# Mutations in a nanobody modelled against a salmonid Ig-like protein

The target was an Ig-like domain-containing protein from Salmoninae.

Target sequence (possibly a single domain): GEPSMELLLVPNEELSGSGTQKLMCSGRGFNPQIKWLSGSNQRSAADNERRMREDGHVAVTSHITVTQQEWNEGKDFICEVIDKDLQKIVRKSTSLCTGSL

Starting nanobody, numbered sequentially along the chain: QVQLVESGGGLVQPGGSLRLSCAASRSLSDFYEVGWYRQAPGKERESVASHYPGRGSSYADSVKGRFTISRDNAKNTVYLQMNSLKPEDTAVYYCTTQELDSDLLSWGQGTQVTVSS

The two are predicted to dock like this:
Amino acid sequence: GEPSMELLLVPNEELSGSGTQKLMCSGRGFNPQIKWLSGSNQRSAADNERRMREDGHVAVTSHITVTQQEWNEGKDFICEVIDKDLQKIVRKSTSLCTGSL
Amino acid sequence: QVQLVESGGGLVQPGGSLRLSCAASRSLSDFYEVGWYRQAPGKERESVASHYPGRGSSYADSVKGRFTISRDNAKNTVYLQMNSLKPEDTAVYYCTTQELDSDLLSWGQGTQVTVSS
């Protein structure tokens, strides 16, 4: 098998002149972990949650907040879901111009 | 499934250079991303360099200015030129690709780079 994932933009109700963009990543596998990257550099997440599902699979969810400046500059933000038991990495990226892949 | 074969690793003294090669079984222009990860003893794999055909390249801060990713499309080969090597660059280096329609990274077998005096 392979891990699965989603990467989503989280709608913001408030945008000031220096507002932020929130991203949410979720993953599923046997031993999944989430890493966030900007380019090839790791970024700290705002939060992380991990749940065991009834079928024995594990779900992980993580959020990151990026500045509106970074977002408007078109930087790529990448979520990696790493599953050490499956020995696989899946990743999606998003930016102002490209969206999620 | 793409096949990736790395070569060019070895033992080098601090300040030295190596060029890693990764031969792919398909055209590099068909990939969303081609890149390099490394794993040092006792550490998790980390991204070192990524190249997005048609869009550019990025590097981890720890290697920026010293490492350069490049490619030869005629040979379906990705390169990592590593200059000014330091002991902390010691790791197994893995070539990776991501196809346009997949989230999954494909991996090579890895090549050992050891930087030691």

All structures and effects described here came from a structural model, and remain predictions that no measurement has verified.

1. The first step combined V34L in CDR1 with S50Y in CDR2, and predicted binding was improved. The binder's S50 had only grazed target S40 and R91, whereas Y50 packed against G39, S40 and I78 and hydrogen-bonded to D76. Nearby, binder Y52 exchanged its hydrogen bond to target R91 for one to S93. Position 34 made no steady contact in either form, so the tyrosine's longer reach was the likelier cause, although it was not tested alone. This variant became the working design.

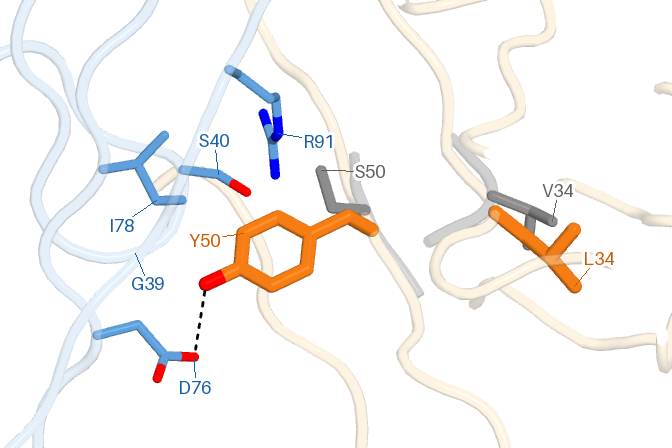
S50Y and V34L near target G39, S40, D76, I78 and R91, with old side chains in gray, new ones in orange and target residues in blue. Throughout, dashed lines are the polar contacts of just the one model drawn; the text goes by what most predictions agree on, which may be fewer bonds.

2. Y50R, together with D103G in CDR3, was expected to reduce affinity sharply. No reliable complex emerged, so the new contacts could not be assessed. The binder's D103 had packed on target M5, V90 and K92, formed a salt bridge with K92 and paired its backbone with R91. Glycine offered neither charge nor side-chain packing, and arginine removed the ring at position 50. Both mutations were discarded.

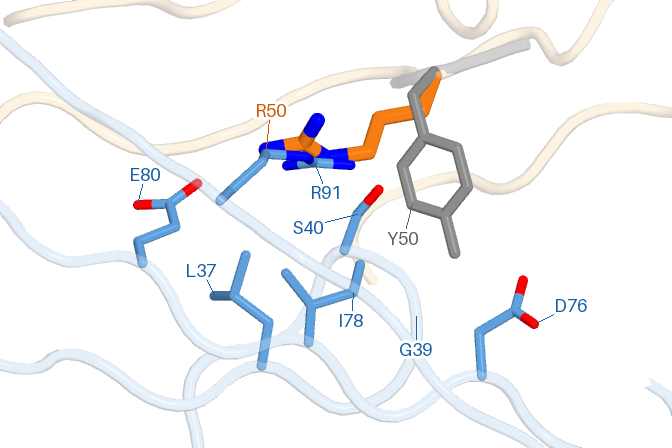
Y50R laid onto the earlier design's pose, near target G39, D76, I78 and R91.

3. Y50W with D103Y gave a large predicted loss. W50 lay against target L37 and I78 but lacked the hydrogen bond to D76, and binder S47, Y52 and D61 lost hydrogen bonds as well, suggesting that the larger ring disturbed its surroundings. Y103 retained the aspartate's packing and backbone pairing, but met target K92 with a neutral hydrogen bond in place of the salt bridge.

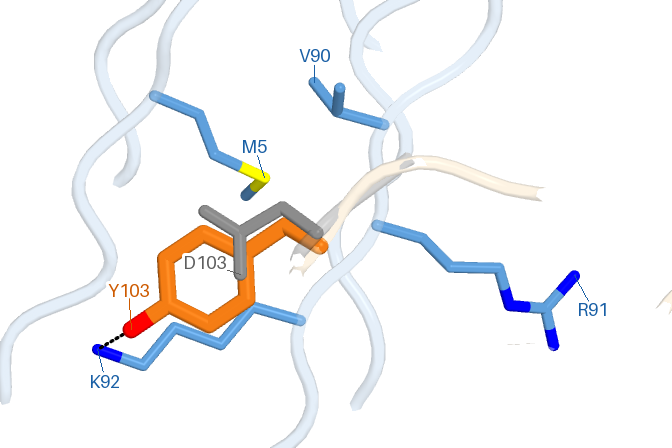
D103Y beside target M5, V90, R91 and K92.

4. The CDR3 variant carrying D103E and L104M was predicted to bind more weakly. E103 preserved the negative charge and the backbone bond to target R91, yet formed no salt bridge with K92, perhaps because its extra methylene misplaced the carboxylate. M104 kept the leucine's packing on target K88 and V90 and also reached E2. The added contact did not rescue the pair, and the working design stood.

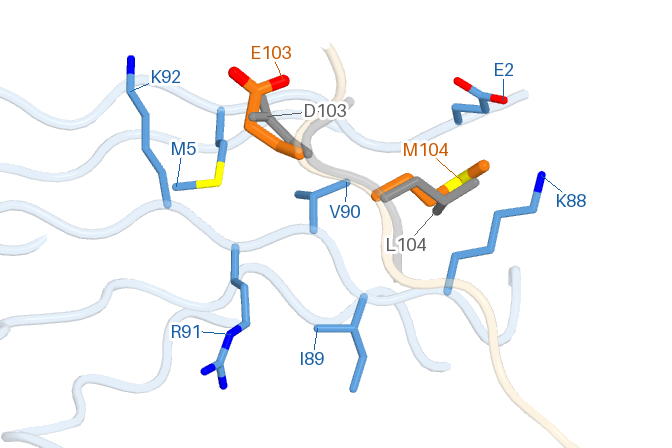
D103E and L104M with target E2, M5, K88, V90, R91 and K92.

5. With Y50K and L104P, predicted binding was greatly reduced. The model could not place this variant with confidence, leaving only chemical inference. Lysine could not reproduce the flat packing surface of Y50. Proline restricts the backbone, and at position 104 it may have distorted the stretch in which binder D103 and L105 paired with target R91 and I89.

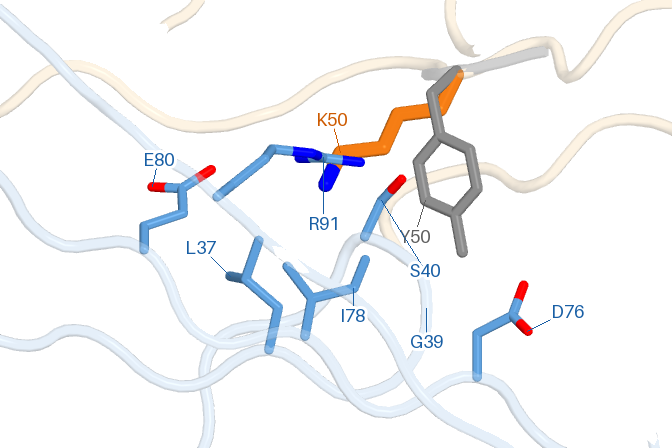
Y50K superimposed on the earlier design's pose, near target G39, S40, D76 and I78.

6. S57P and S58T in CDR2, with D101G in CDR3, were expected to enhance affinity. S58 had hydrogen-bonded to the backbone of target S40, while T58 packed on G39 instead. Binder Y50 and Y52 gained packing on target D76, and Y52 recovered its bond to R91, although Y50 left S40 and binder E44 lost its salt bridge to K84. Positions 57 and 101 had no steady contact before or after, so any effect was presumably through loop shape. All three mutations entered the working design, with their separate contributions unresolved.

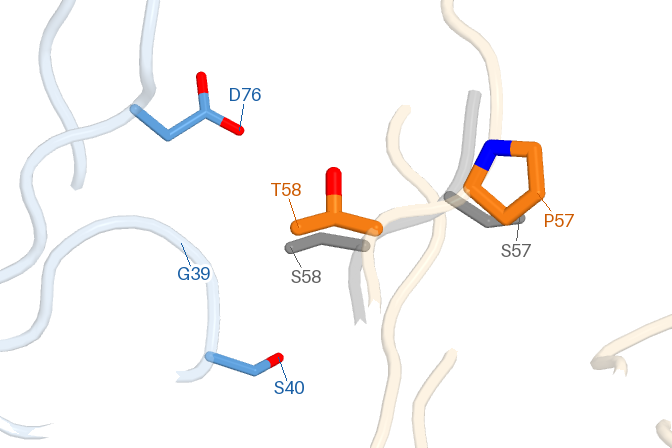
S58T and S57P near target G39, S40 and D76.

7. Pairing E33N in CDR1 with L104E led to a predicted loss. Position 33 only brushed target R91 with either side chain, and E104 packed on target K88 as the leucine had. These contacts did not explain the result. A charged group may simply have been less suited than leucine to lying along the hydrocarbon part of the lysine.

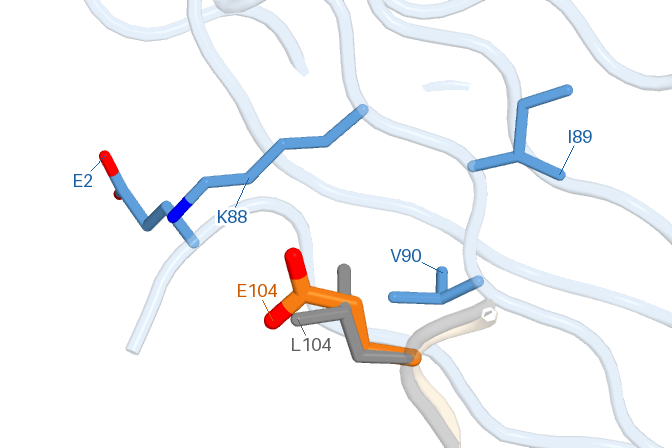
L104E beside target E2, K88, I89 and V90.

8. Y52W and D103N together were expected to reduce affinity. W52 still packed on target D76 and S93 but, lacking the tyrosine hydroxyl, made no hydrogen bond to R91 or S93. N103, similar in shape to aspartate, kept the packing and backbone pairing while losing the salt bridge to target K92. Each mutation therefore removed polar contact, and either could have been responsible.

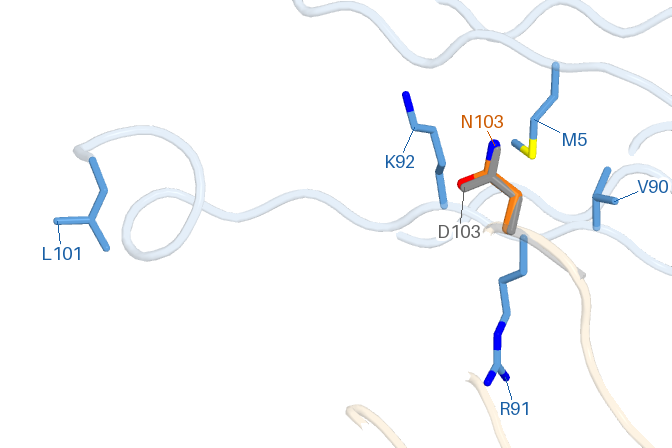
D103N among target M5, V90, R91 and K92.

9. A variant with D103Y and L105V was predicted to bind far more weakly. Y103 again replaced the salt bridge to target K92 with a hydrogen bond. V105 preserved the leucine's backbone bond to target I89 and its packing on I89 and R91, while binder Y52 lost its bond to R91 and its packing on S93. The resemblance to step 3 cast suspicion on Y103, without clearing the smaller valine.

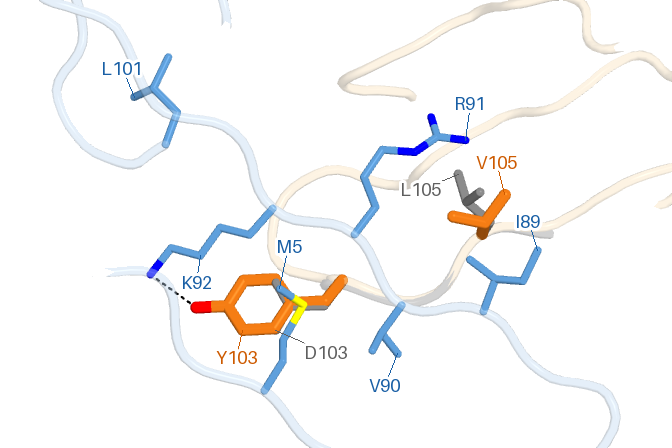
D103Y and L105V against target M5, I89, V90, R91 and K92.

10. For D103F with L105Y, the predicted loss was large. No dependable binding geometry was obtained. Phenylalanine could offer target K92 no opposite charge, and two aromatic rings may have crowded a segment whose backbone had lain directly against target I89 and R91. Neither mutation was retained.

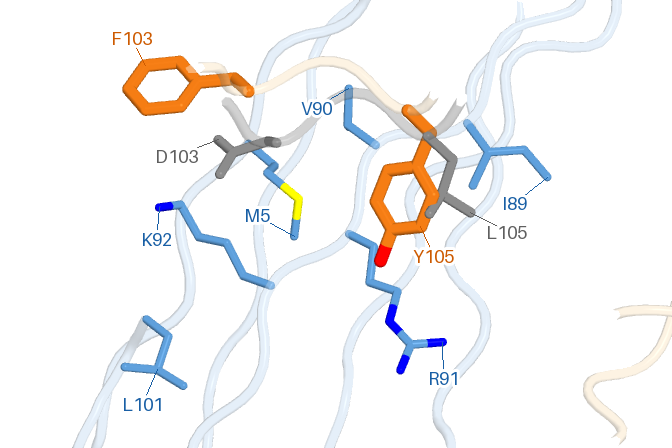
D103F and L105Y placed on the earlier design's pose, near target M5, I89, R91 and K92.

11. E33N and L104E returned alongside P53S in CDR2, and predicted binding was strongly reduced. N33 remained marginal to target R91, and E104 now formed a salt bridge with target K88. Position 53 made no steady contact, but binder Y50 and Y52 lost their packing on target D76, Y50 moved toward S40 and R91, and Y52 lost its bond to S93. Since only P53S distinguished this variant from the milder loss in step 7, the proline probably helped hold the two tyrosines in position.

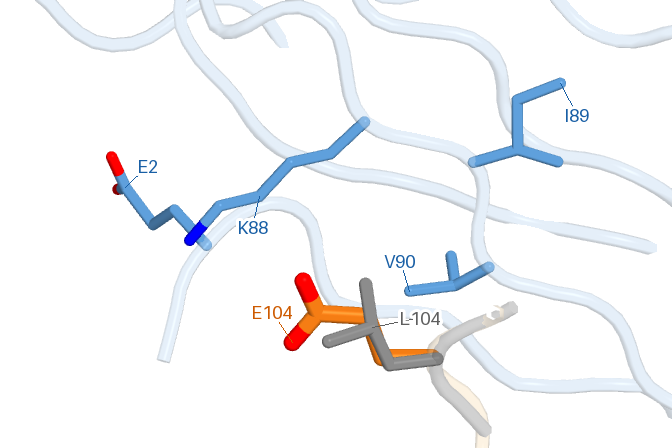
L104E with target E2, K88, I89 and V90.

12. Combining E33N with L100R in CDR3 produced a predicted gain. N33 still scarcely met target R91, and neither leucine nor arginine at position 100 made steady contact. Binder Q98 gained a further hydrogen bond to R91, while Y52 lost packing on target D76 and S93. Any benefit thus appeared indirect and could not be assigned to either mutation. Both joined the working design, and this tolerance of N33 made L104E the likelier liability in step 7.

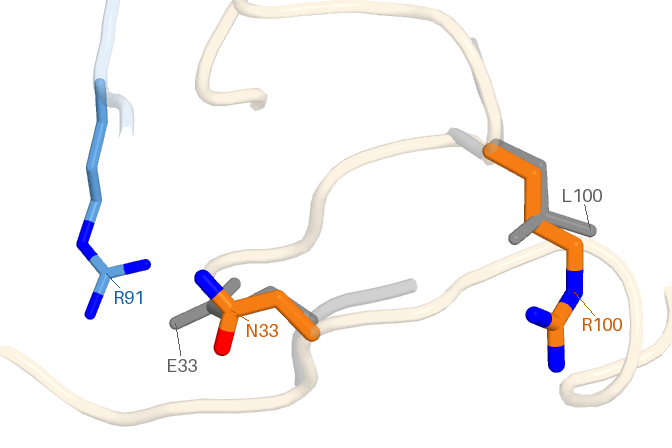
E33N and L100R, shown with target R91.

13. Y50V with L104Y was expected to reduce affinity substantially. The resulting complex was too uncertain to interpret. In the working design, Y50 had covered target G39, D76 and I78 and hydrogen-bonded to D76, a role that the short, nonpolar valine was unlikely to fill. L104, then packing on target E2 and K88, had also given way to a bulkier ring, so the cause was ambiguous.

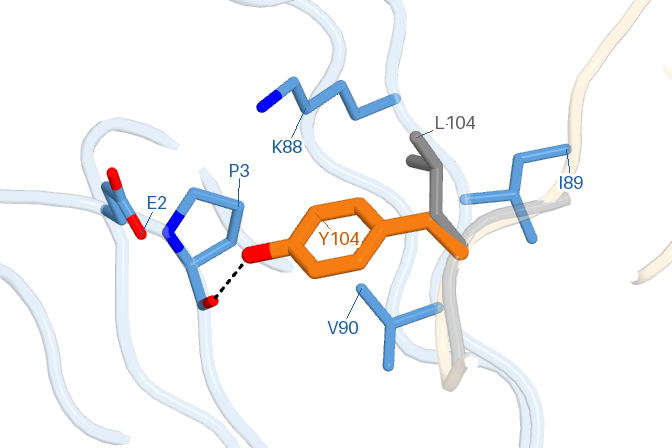
L104Y near target E2, P3, K88, I89 and V90.

14. Y32D in CDR1, made with Y50F and L104I, was predicted to weaken binding markedly. F50 lost contact with target D76 and I78 and lay against L37, G39, S40 and R91, suggesting that the tyrosine hydroxyl had anchored the ring. I104 kept target E2 but lost K88, and D32 lacked even the faint contact of Y32 with R91. Binder N33 gained a hydrogen bond to R91 and the contacts around target S40 rearranged, but Y52 lost its bond to S93.

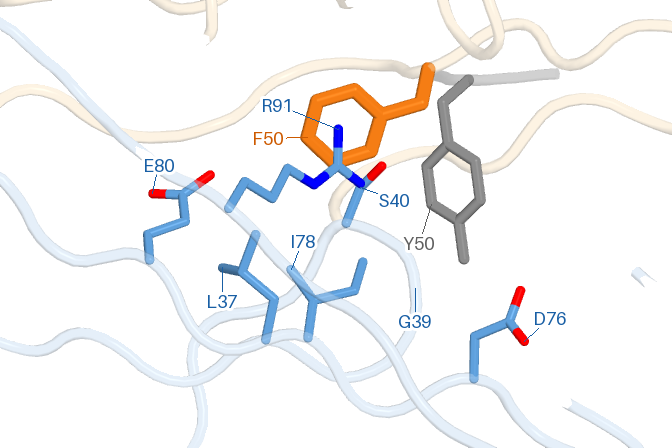
Y50F among target L37, G39, S40, D76, I78 and R91.

15. N33E and Y50S restored two starting residues, and the variant was predicted to bind more weakly. E33 formed a salt bridge with target R91, although binder Q98 lost a hydrogen bond to that arginine. S50 made only glancing contact with target S40 and R91, giving up the packing and the bond to D76. Binder Y32 replaced Y52 as the partner of target S93. The result supported the reading of step 1, though the accompanying mutation again prevented a clean attribution.

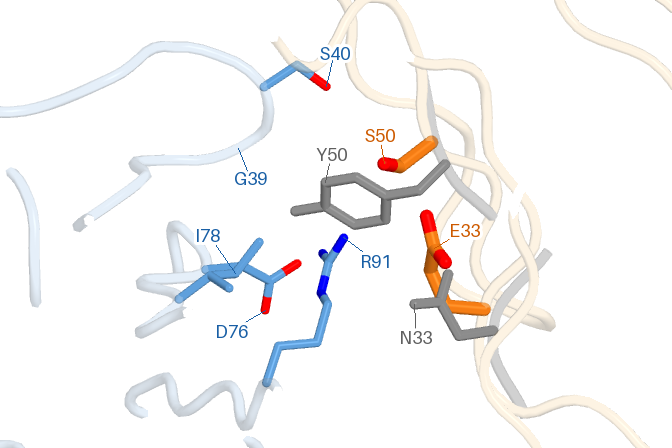
Y50S and N33E near target G39, S40, D76, I78 and R91.

16. With Y52R, L104Y and L105M, predicted binding was reduced. R52 traded the tyrosine's hydrogen bonds to target R91 and S93 for a salt bridge with D76, and binder R55 gained bonds to target G74 and S95. Y104 packed on target E2 and V90 but left K88. M105 packed on target I89 and R91 without the backbone bond to I89. The new polar contacts in CDR2 apparently did not offset these losses, and the working design was kept.

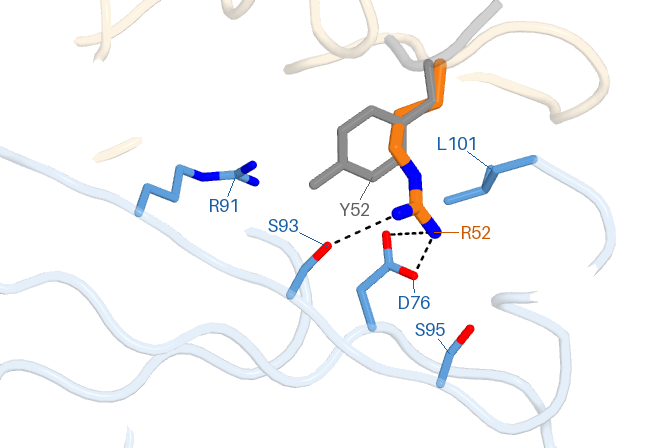
Y52R near target D76, R91, S93 and S95.

The best design overall was that of step 12, carrying E33N, V34L, S50Y, S57P, S58T, L100R and D101G. Its interface was modelled with confidence, and it was predicted to bind far more tightly than the starting nanobody.

Final sequence: QVQLVESGGGLVQPGGSLRLSCAASRSLSDFYNLGWYRQAPGKERESVAYHYPGRGPTYADSVKGRFTISRDNAKNTVYLQMNSLKPEDTAVYYCTTQERGSDLLSWGQGTQVTVSS

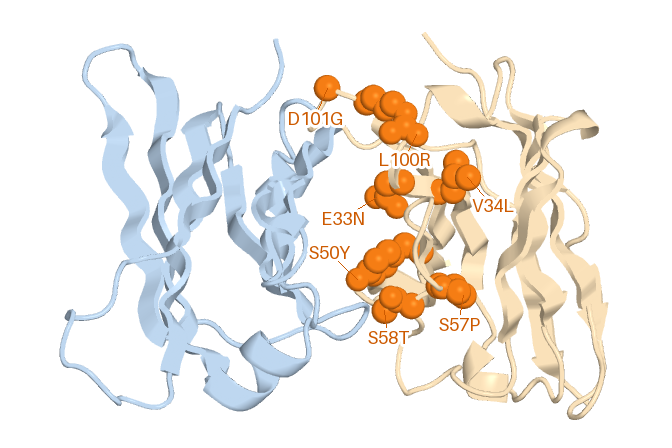
The whole final complex, with the target in pale blue, the binder in pale orange and side chains that differ from the start as orange spheres.

For this target, the predictions favored a CDR3 lying along the strand from K88 to K92, with binder positions 103 and 105 pairing their backbones with R91 and I89. They favored a short acidic side chain, aspartate, at 103 to meet target K92, leucines at 104 and 105 for packing on K88 and I89, and Q98 bonded to R91. In CDR2 they favored tyrosines, which supply both a ring and a hydroxyl: Y50 over target G39 and I78 and bonded to D76, and Y52 bonded to R91 and S93. Binder R55 added a salt bridge to D76, and P53 appeared to support the loop.

The framework also carried part of the interface, although these positions were never varied. Binder Y37 met target E80, E44 and R45 met K35, S47 and A60 met S40, D61 met N41, and W107 met I89.

The predictions disfavored every variant that replaced Y50, Y52, P53, D103, L104 or L105, including conservative exchanges and those that added a salt bridge. Because mutations always came in groups, these preferences remain inferences, best supported at the repeatedly varied positions 50, 103 and 104. On that basis, the modelling favored preserving these side chains, avoiding aromatic rings at 103 to 105, and seeking further gains at the edges of the interface.